Scientist: The target is an HTH marR-type domain-containing protein from Actinoplanes: MTAVRALVTEAVALRRTLSRRSGLTETELDALDHLVESPSTPSELARLLDVSTAASTGVVDRLERRGHVERRKHPTDRRRLEIHVTDHGRAELLRYLTPMLHALTELDQRMSPDERATVIRFLTGAQAAFRAVDGR

The starting nanobody, numbered sequentially along its chain, is: QVQLQESGGGSVQAGGSLRLSCVASGSTVNFDYFDWYRQAPGKQRELVAGIYNDGNAEYGDFVKGRFTISRDNAKNTVYLQMDSLKPEDTAVYYCAAIDLIRIRRGPQYWGHGTQVTVSS

The predicted pose of the binder on its target:
């Protein structure tokens, strides 16, 4: 149980570390997280971030000035614009994560197939335990 | 289904050069990051170099300027130019590909490896 609590603590702190290292606000990081998953219009992004359209536009403007996003014509309605993460934005996000990814790769290669299966079972069970707090 | 295929390995004398290639197939999406790893007999895989989709590159400390990683996004291909090769560079070289979306949902992709042998 100590190990699970320690892992959760590090996962929670990771976001603050990303914000500090990148110089991006939490709202800007949230916007990039959504946009990596799927390009969005400014109004769709405002809804996803739970902010006003004006606030969303401000976030997009700042990200665009830094080269992290760009506005492109909407694929099905050429009168509208859609926000996309740039190659630079993707590389910036990933740069802060690659030390963790390399460390996890080294950890994984030391595991046998049986050990990996056991870890997956435990982590799956732990996820279910967390969901039990709200009855899921 | 995504596949990575390395090529360009072979045997060379110490001080020689080789150029490795790795082609990603089975996906229309460029990967955000490619790595080269190597594994010498009896050792674990170690990072050689990595390259982001914007061309920025990183290298393992042992490389010391001897290797250069590059990529061609149009061909979904990553390269490793290896110069000033030493016998200790003898290993199987693997490429790996990472996608930000798939990091959140699935595993890293690996190639089958290509043998590099450096004779003294």
């Amino acid at each position: 149980m100590t190990a699970v609590r320690a892992l959760v603590t590090e996962a929670v702190a990771l976001r603050r570390t990303l914000s500090r290292r990148s110089g991006l606000t939490e709202t800007e990081l949230d916007a990039l997280d959504h946009l990596v998953e799927s390009p969005s219009t400014p109004s769709e992004l405002a809804r996803l971030l739970d902010v006003s359209t004006a606030a969303s536009t401000g976030v997009v403007d700042r990200l665009e000035r830094r080269g992290h996003v760009e506005r492109r014509k909407h694929p099905t309605d050429r009168r509208r614009l859609e926000i996309h993460v740039t190659d630079h934005g993707r590389a910036e996000l990933l740069r802060y994560l690659t030390p963790m990814l390399h460390a996890l790769t080294e950890l994984d290669q030391r595991m046998s197939p049986d050990e990996r299966a056991t870890v997956i079972r435990f982590l799956t069970g732990a996820q279910a335990a967390f969901r039990a707090v709200d009855g899921r | 289904q995504v596949q990575l295929q390395e090529s360009g390995g072979g045997s060379v004398q110490a001080g020689g050069s080789l150029r490795l290639s790795c082609v990603a197939s089975g996906s229309t999406v460029n990967f955000d990051y490619f790595d080269w790893y190597r594994q010498a007999p009896g050792k674990q895989r170690e990072l050689v170099a990595g390259i982001y989709n914007d061309g920025n590159a990183e290298y393992g400390d042992f490389v010391k300027g001897r290797f250069t990683i590059s990529r061609d996004n149009a061909k979904n291909t990553v390269y490793l130019q290896m110069d000033s090769l030493k016998p200790e560079d003898t290993a199987v070289y693997y490429c790996a590909a990472i996608d930000l979306i798939r990091i959140r949902r699935g595993p890293q992709y690996w190639g089958h490896g290509t043998q590099v042998t450096v004779s003294s």

Colleague: All structures and effects here are computed from predicted interfaces rather than measured.

Scientist: What does Y33I do? This CDR1 tyrosine rests against the target's L94 and T98 and hydrogen-bonds to its H102.

Colleague: Predicted affinity decreases sharply, and no reliable binding arrangement emerges. Isoleucine stays hydrophobic, but probably cannot replace the ring's reach and hydroxyl.

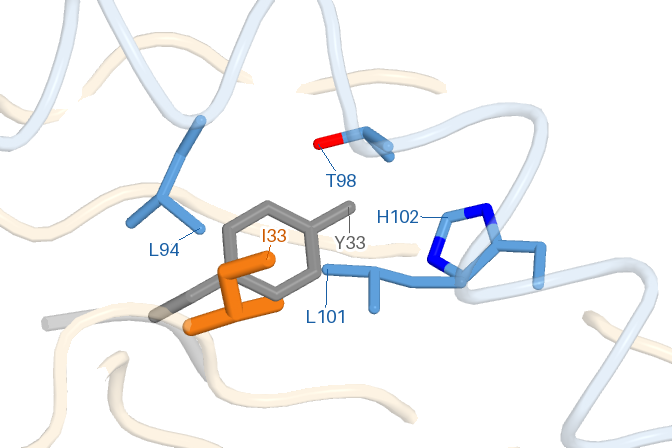
Y33I beside target L94, T98, L101 and H102, with the old side chain gray, the new one orange and target residues blue. Only one of the repeated predictions is pictured each time, with dashes for its possible hydrogen bonds; the text follows the consensus of the predictions, so the two can differ.

Scientist: And Y52V/I98R/R104K? In CDR2, Y52 covers target A91, L94, R95 and T98, hydrogen-bonding to T98. In CDR3, I98 grazes target L101 and R104 forms a salt bridge with target E37.

Colleague: That is predicted to be very harmful, leaving the binder's placement uncertain. Losing the broad tyrosine surface or putting charge beside a leucine could each be responsible.

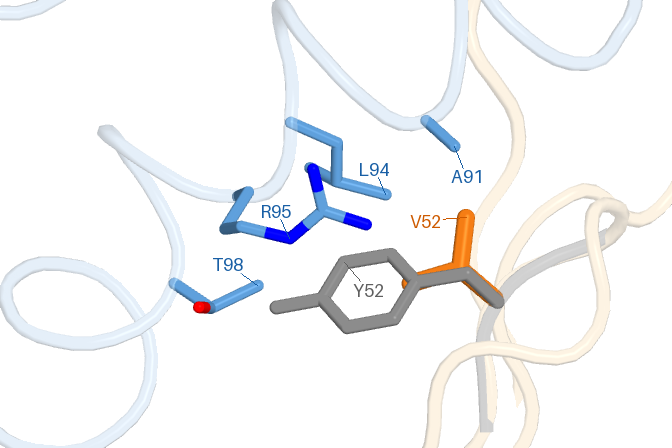
Y52V overlaid on the earlier pose, with target A91, L94, R95 and T98.

Scientist: What about D32F/L100Y? D32 in CDR1 forms a salt bridge with target R90, and L100 in CDR3 nestles among target V36, R90 and L94.

Colleague: Predicted affinity decreases steeply, with no dependable model of the complex. The charge pair is removed, and the rings may crowd the site, but these effects can't be separated.

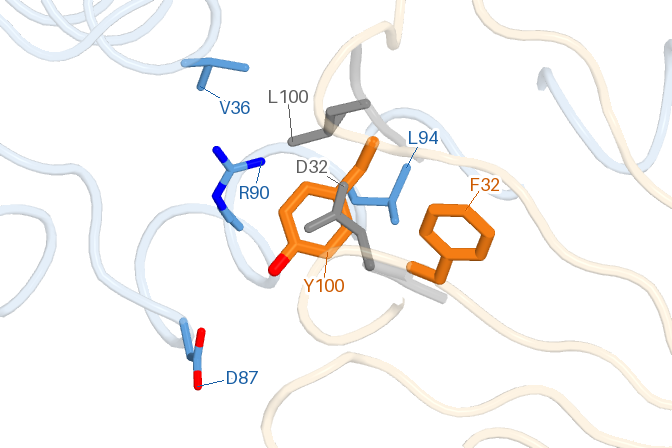
L100Y and D32F overlaid on the earlier pose, with target V36, D87, R90 and L94.

Scientist: N30 in CDR1 has no consistent contact with the target. How does N30T fare?

Colleague: It is predicted to be harmless, without helping. Threonine also stays clear of the target, which probably explains why. We keep the starting design.

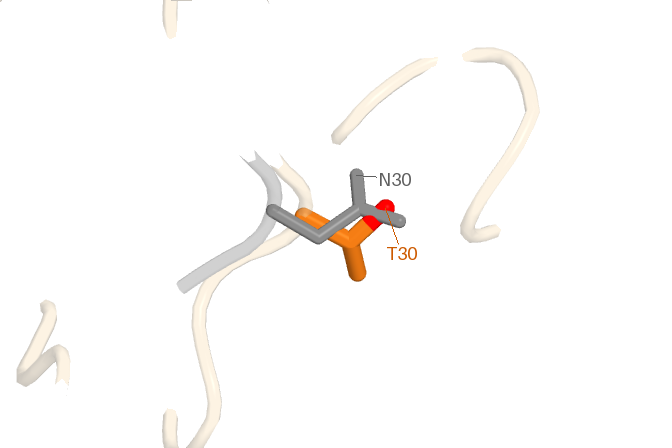
N30T, with no target residue near enough to show.

Scientist: What if the aspartate paired with target R90 changes alone, as D32K?

Colleague: The substitution is predicted to be severely harmful, and the binder finds no convincing placement. A positive charge facing arginine likely turns attraction into repulsion.

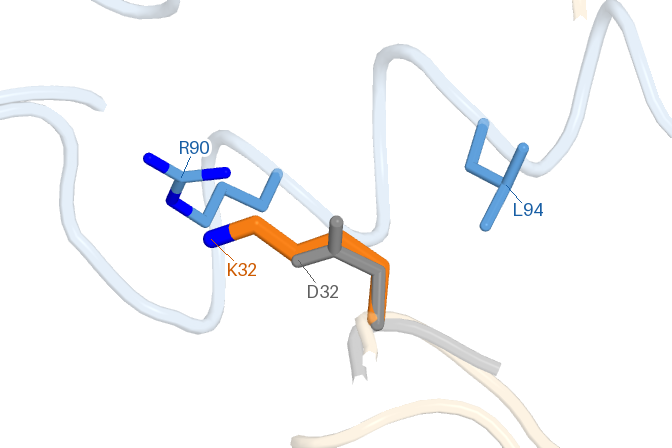
D32K overlaid on the earlier pose, with target R90 and L94.

Scientist: And D54G? This CDR2 aspartate lies against target D87 and A91.

Colleague: Predicted affinity decreases greatly, again without a trustworthy pose. Those modest contacts hardly explain so large an effect. Glycine might also loosen the loop.

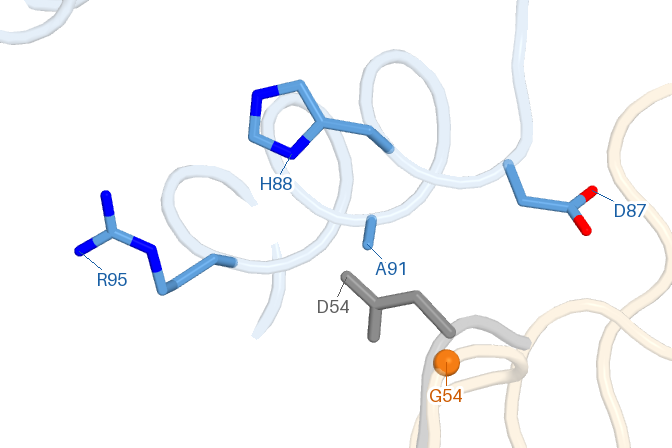
D54G with target D87, H88, A91 and R95.

Scientist: How about Y33W/R104D/Q108P? Y33 hydrogen-bonds to target H102, R104 pairs with target E37, and Q108 in CDR3 hydrogen-bonds to target T105.

Colleague: The variant is predicted to be harmful. Tryptophan contacts target L94, T98 and H102 but lacks the hydrogen bond, while D104 and P108 disengage. Binder I101 gains contact with target V36, apparently too little to offset the lost polar interactions.

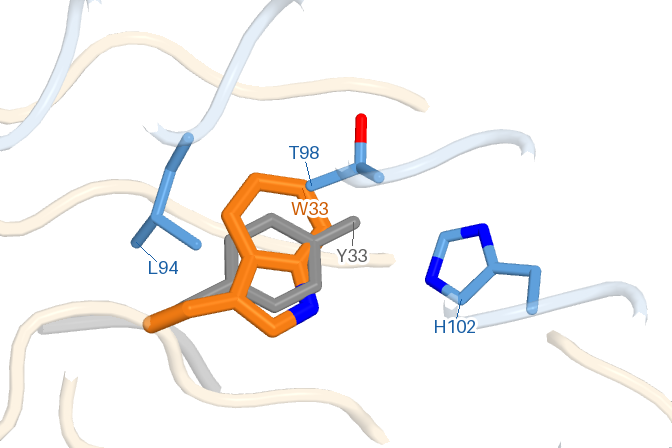
Y33W with target L94, T98 and H102.

Scientist: What happens with L100M/Q108R? The leucine touches target V36, R90 and L94, and the glutamine has that bond to T105.

Colleague: Predicted affinity increases, and this becomes the working design. M100 lies against target L93 and L94, while R108 only brushes target H102 and T105. Binder Y37 gains a hydrogen bond to H102, and N53 one to the backbone of target D87, although D54 loses target A91. Flexible methionine may fit the leucines better, but neither substitution is tested alone.

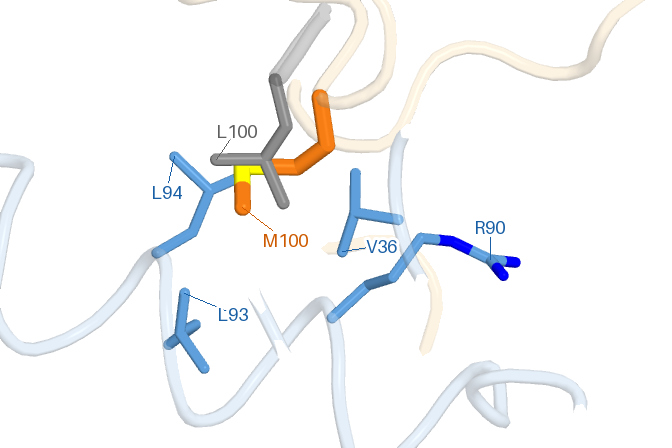
L100M with target V36, R90, L93 and L94.

Scientist: So N53 in CDR2 now touches target D87 and bonds to its backbone. What does N53I do?

Colleague: It is predicted to be helpful, and joins the working design. Isoleucine keeps the D87 contact without the hydrogen bond. Binder D54 settles against target D87 and A91, and Y33 reaches target L101, suggesting that a closer overall fit outweighs the lost bond.

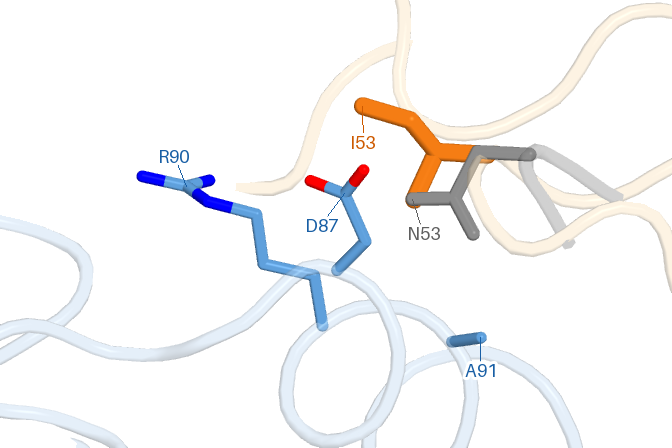
N53I with target D87, R90 and A91.

Scientist: And I103L/R104F in CDR3? I103 skims target L94, while R104 forms salt bridges with target D33 and E37.

Colleague: Predicted affinity is essentially unchanged. L103 meets target L94 and L97, and F104 meets target L97 and M100. Hydrophobic contact seems to compensate for the lost salt bridges. The working design stays as it is.

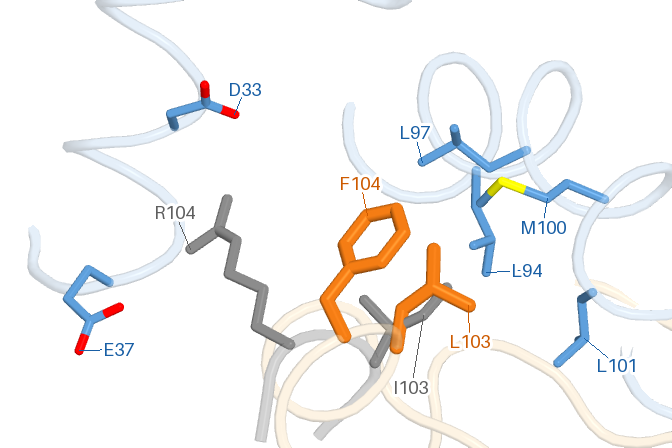
R104F and I103L with target D33, E37, L94, L97, M100 and L101.

Scientist: What about Y33R/I98V/R104K? Y33 now spans target L94, T98, L101 and H102, I98 touches L101, and R104 has both salt bridges.

Colleague: Here predicted affinity decreases. R33 retains only L94, V98 shifts to that same leucine, and K104 makes no lasting contact despite its charge. Binder Q44, Y52 and R108 also lose contacts. Arginine is plausibly a poor substitute for the ring on this largely nonpolar surface, though the blame may be shared.

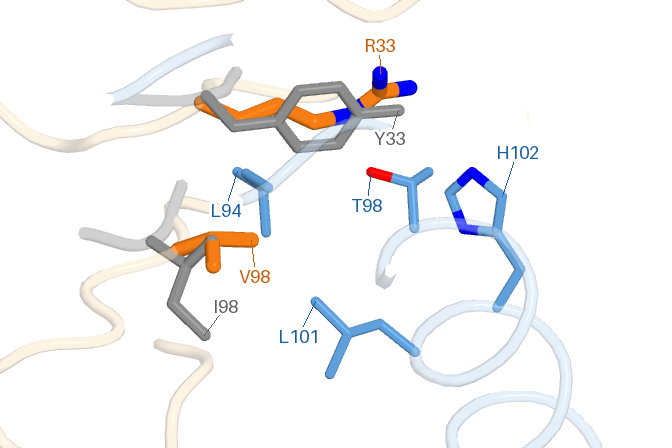
Y33R and I98V with target L94, T98, L101 and H102.

Scientist: How does D32N/D35Q do? D32 pairs with target R90, and D35, also in CDR1, lightly touches target H102.

Colleague: The pair is predicted to be very harmful, yielding no reliable complex. Asparagine has aspartate's shape without its charge, so this fits a need for an acid facing R90. D35Q could contribute too.

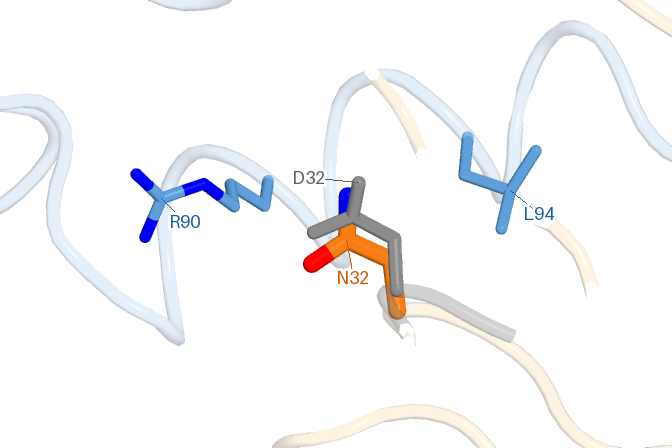
D32N with target R90 and L94.

Scientist: And I98V/I101A/R105I, all in CDR3? I98 touches target L101, I101 grazes target V36, and R105, initially paired with target E37, now has no stable partner.

Colleague: Predicted affinity increases, so all three enter the working design. I105 lies against target L97 and L101, V98 only brushes L101, and A101 stays clear. Binder R102 gains a salt bridge with target D33, and binder M100 reaches target R90. Trading an idle charge for hydrophobic contact is a plausible reason, though no single substitution can be credited.

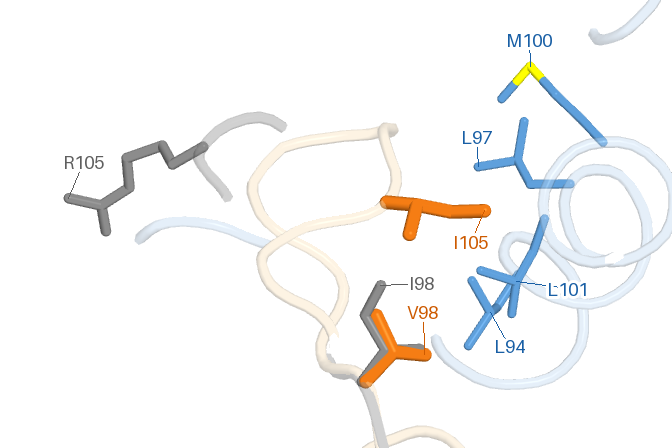
R105I and I98V, with the old binder overlaid on the new pose, beside target L94, L97, M100 and L101.

Scientist: What of D99H/P107I? Neither CDR3 residue consistently touches the target.

Colleague: The variant is predicted to be harmless but no better, so it isn't kept. H99 just reaches target R90, and I107 remains uninvolved. Binder V98 gains contact with target L101 while I103 loses target L29, changes that may cancel.

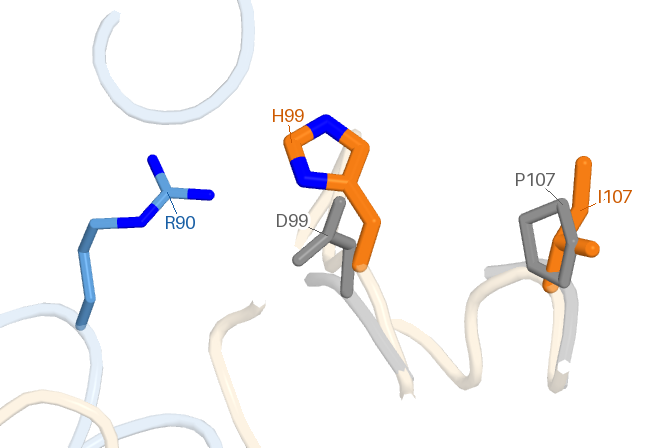
D99H and P107I with target R90.

Scientist: How about Y52L/R108A? Y52 covers target A91, L94, R95 and T98, with its bond to T98, and R108 now leans on target L101.

Colleague: Predicted affinity decreases sharply, and the binder shifts. L52 holds only L94 and R95, while A108 disengages. Binder D35 and R45 gain interactions, but Y33 loses L101, Y37 its bond to target H102, and Q44 its contact with target Q109. The smaller side chains may no longer brace the binder in place.

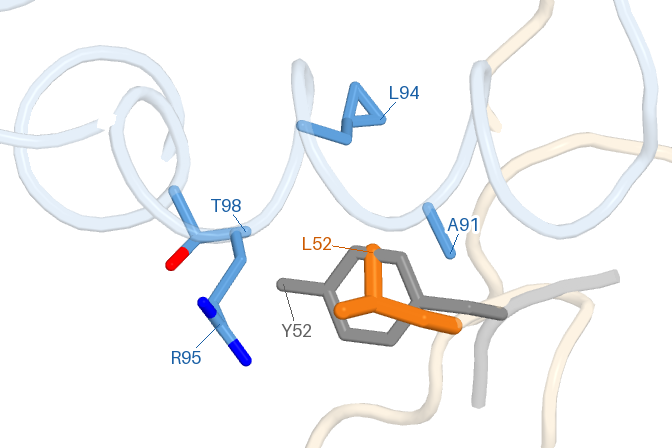
Y52L with target A91, L94, R95 and T98.

Scientist: And Y33F/Y52L/R108Q? Y52 and R108 start from those same contacts, and Y33 from its patch around target L94 and its bond to H102.

Colleague: This is predicted to be strongly harmful, and the pose moves. F33 keeps target L94, T98 and L101 but loses H102. L52 again holds only L94 and R95, and Q108 loses contact. Binder D32 and D35 gain interactions, while Y37, Q44 and R45 lose some. Both tyrosine hydroxyls are gone, and the shared Y52L is a likely cause of both shifts, though it is never isolated.

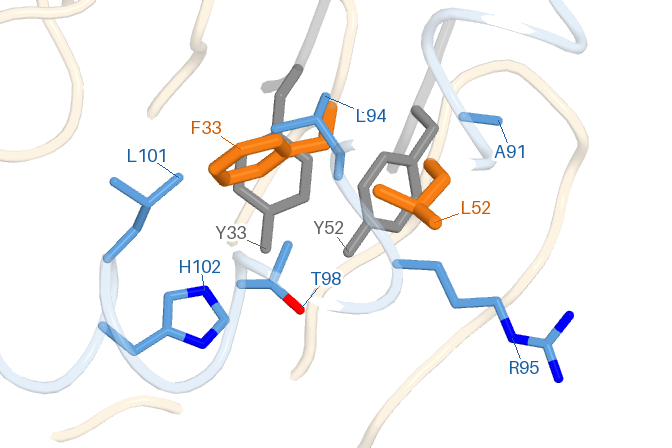
Y33F and Y52L with target A91, L94, R95, T98, L101 and H102.

Scientist: Which design comes out best overall?

Colleague: The one carrying N53I/I98V/L100M/I101A/R105I/Q108R, with a confidently modelled interface and predicted affinity far above the start: QVQLQESGGGSVQAGGSLRLSCVASGSTVNFDYFDWYRQAPGKQRELVAGIYIDGNAEYGDFVKGRFTISRDNAKNTVYLQMDSLKPEDTAVYYCAAVDMARIRIGPRYWGHGTQVTVSS

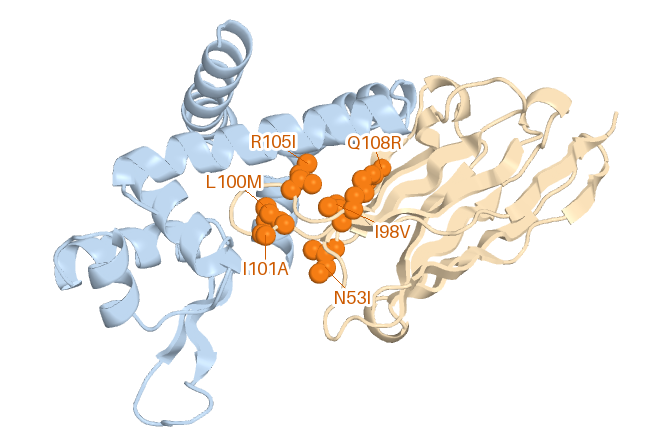
The whole final complex, with the target pale blue, the binder pale orange and side chains that differ from the start as orange spheres.

Scientist: What does this target want from a binder?

Colleague: The predictions favor an acid at binder position 32 facing target R90, and tyrosines at 33 and 52, whose rings cover the helix around target L94 and T98 while their hydroxyls bond to H102 and T98. In CDR2, they prefer isoleucine to asparagine at 53, and aspartate to glycine at 54.

In CDR3, the best model has hydrophobic M100, I103 and I105 against the target's leucines, including L93, L94, L97 and L101. Binder R108 also leans on L101, and R102 pairs with target D33 and E37. From the framework, Y37, Q44, R45, L47 and W110 extend the interface along target H102, T105 and Q109.

The predictions argue against removing or reversing the charge at 32, putting glycine at 54, or replacing either central tyrosine, though the evidence at 52 comes only from combined substitutions. Positions 30, 99 and 107, which have little contact with the target, appear more forgiving.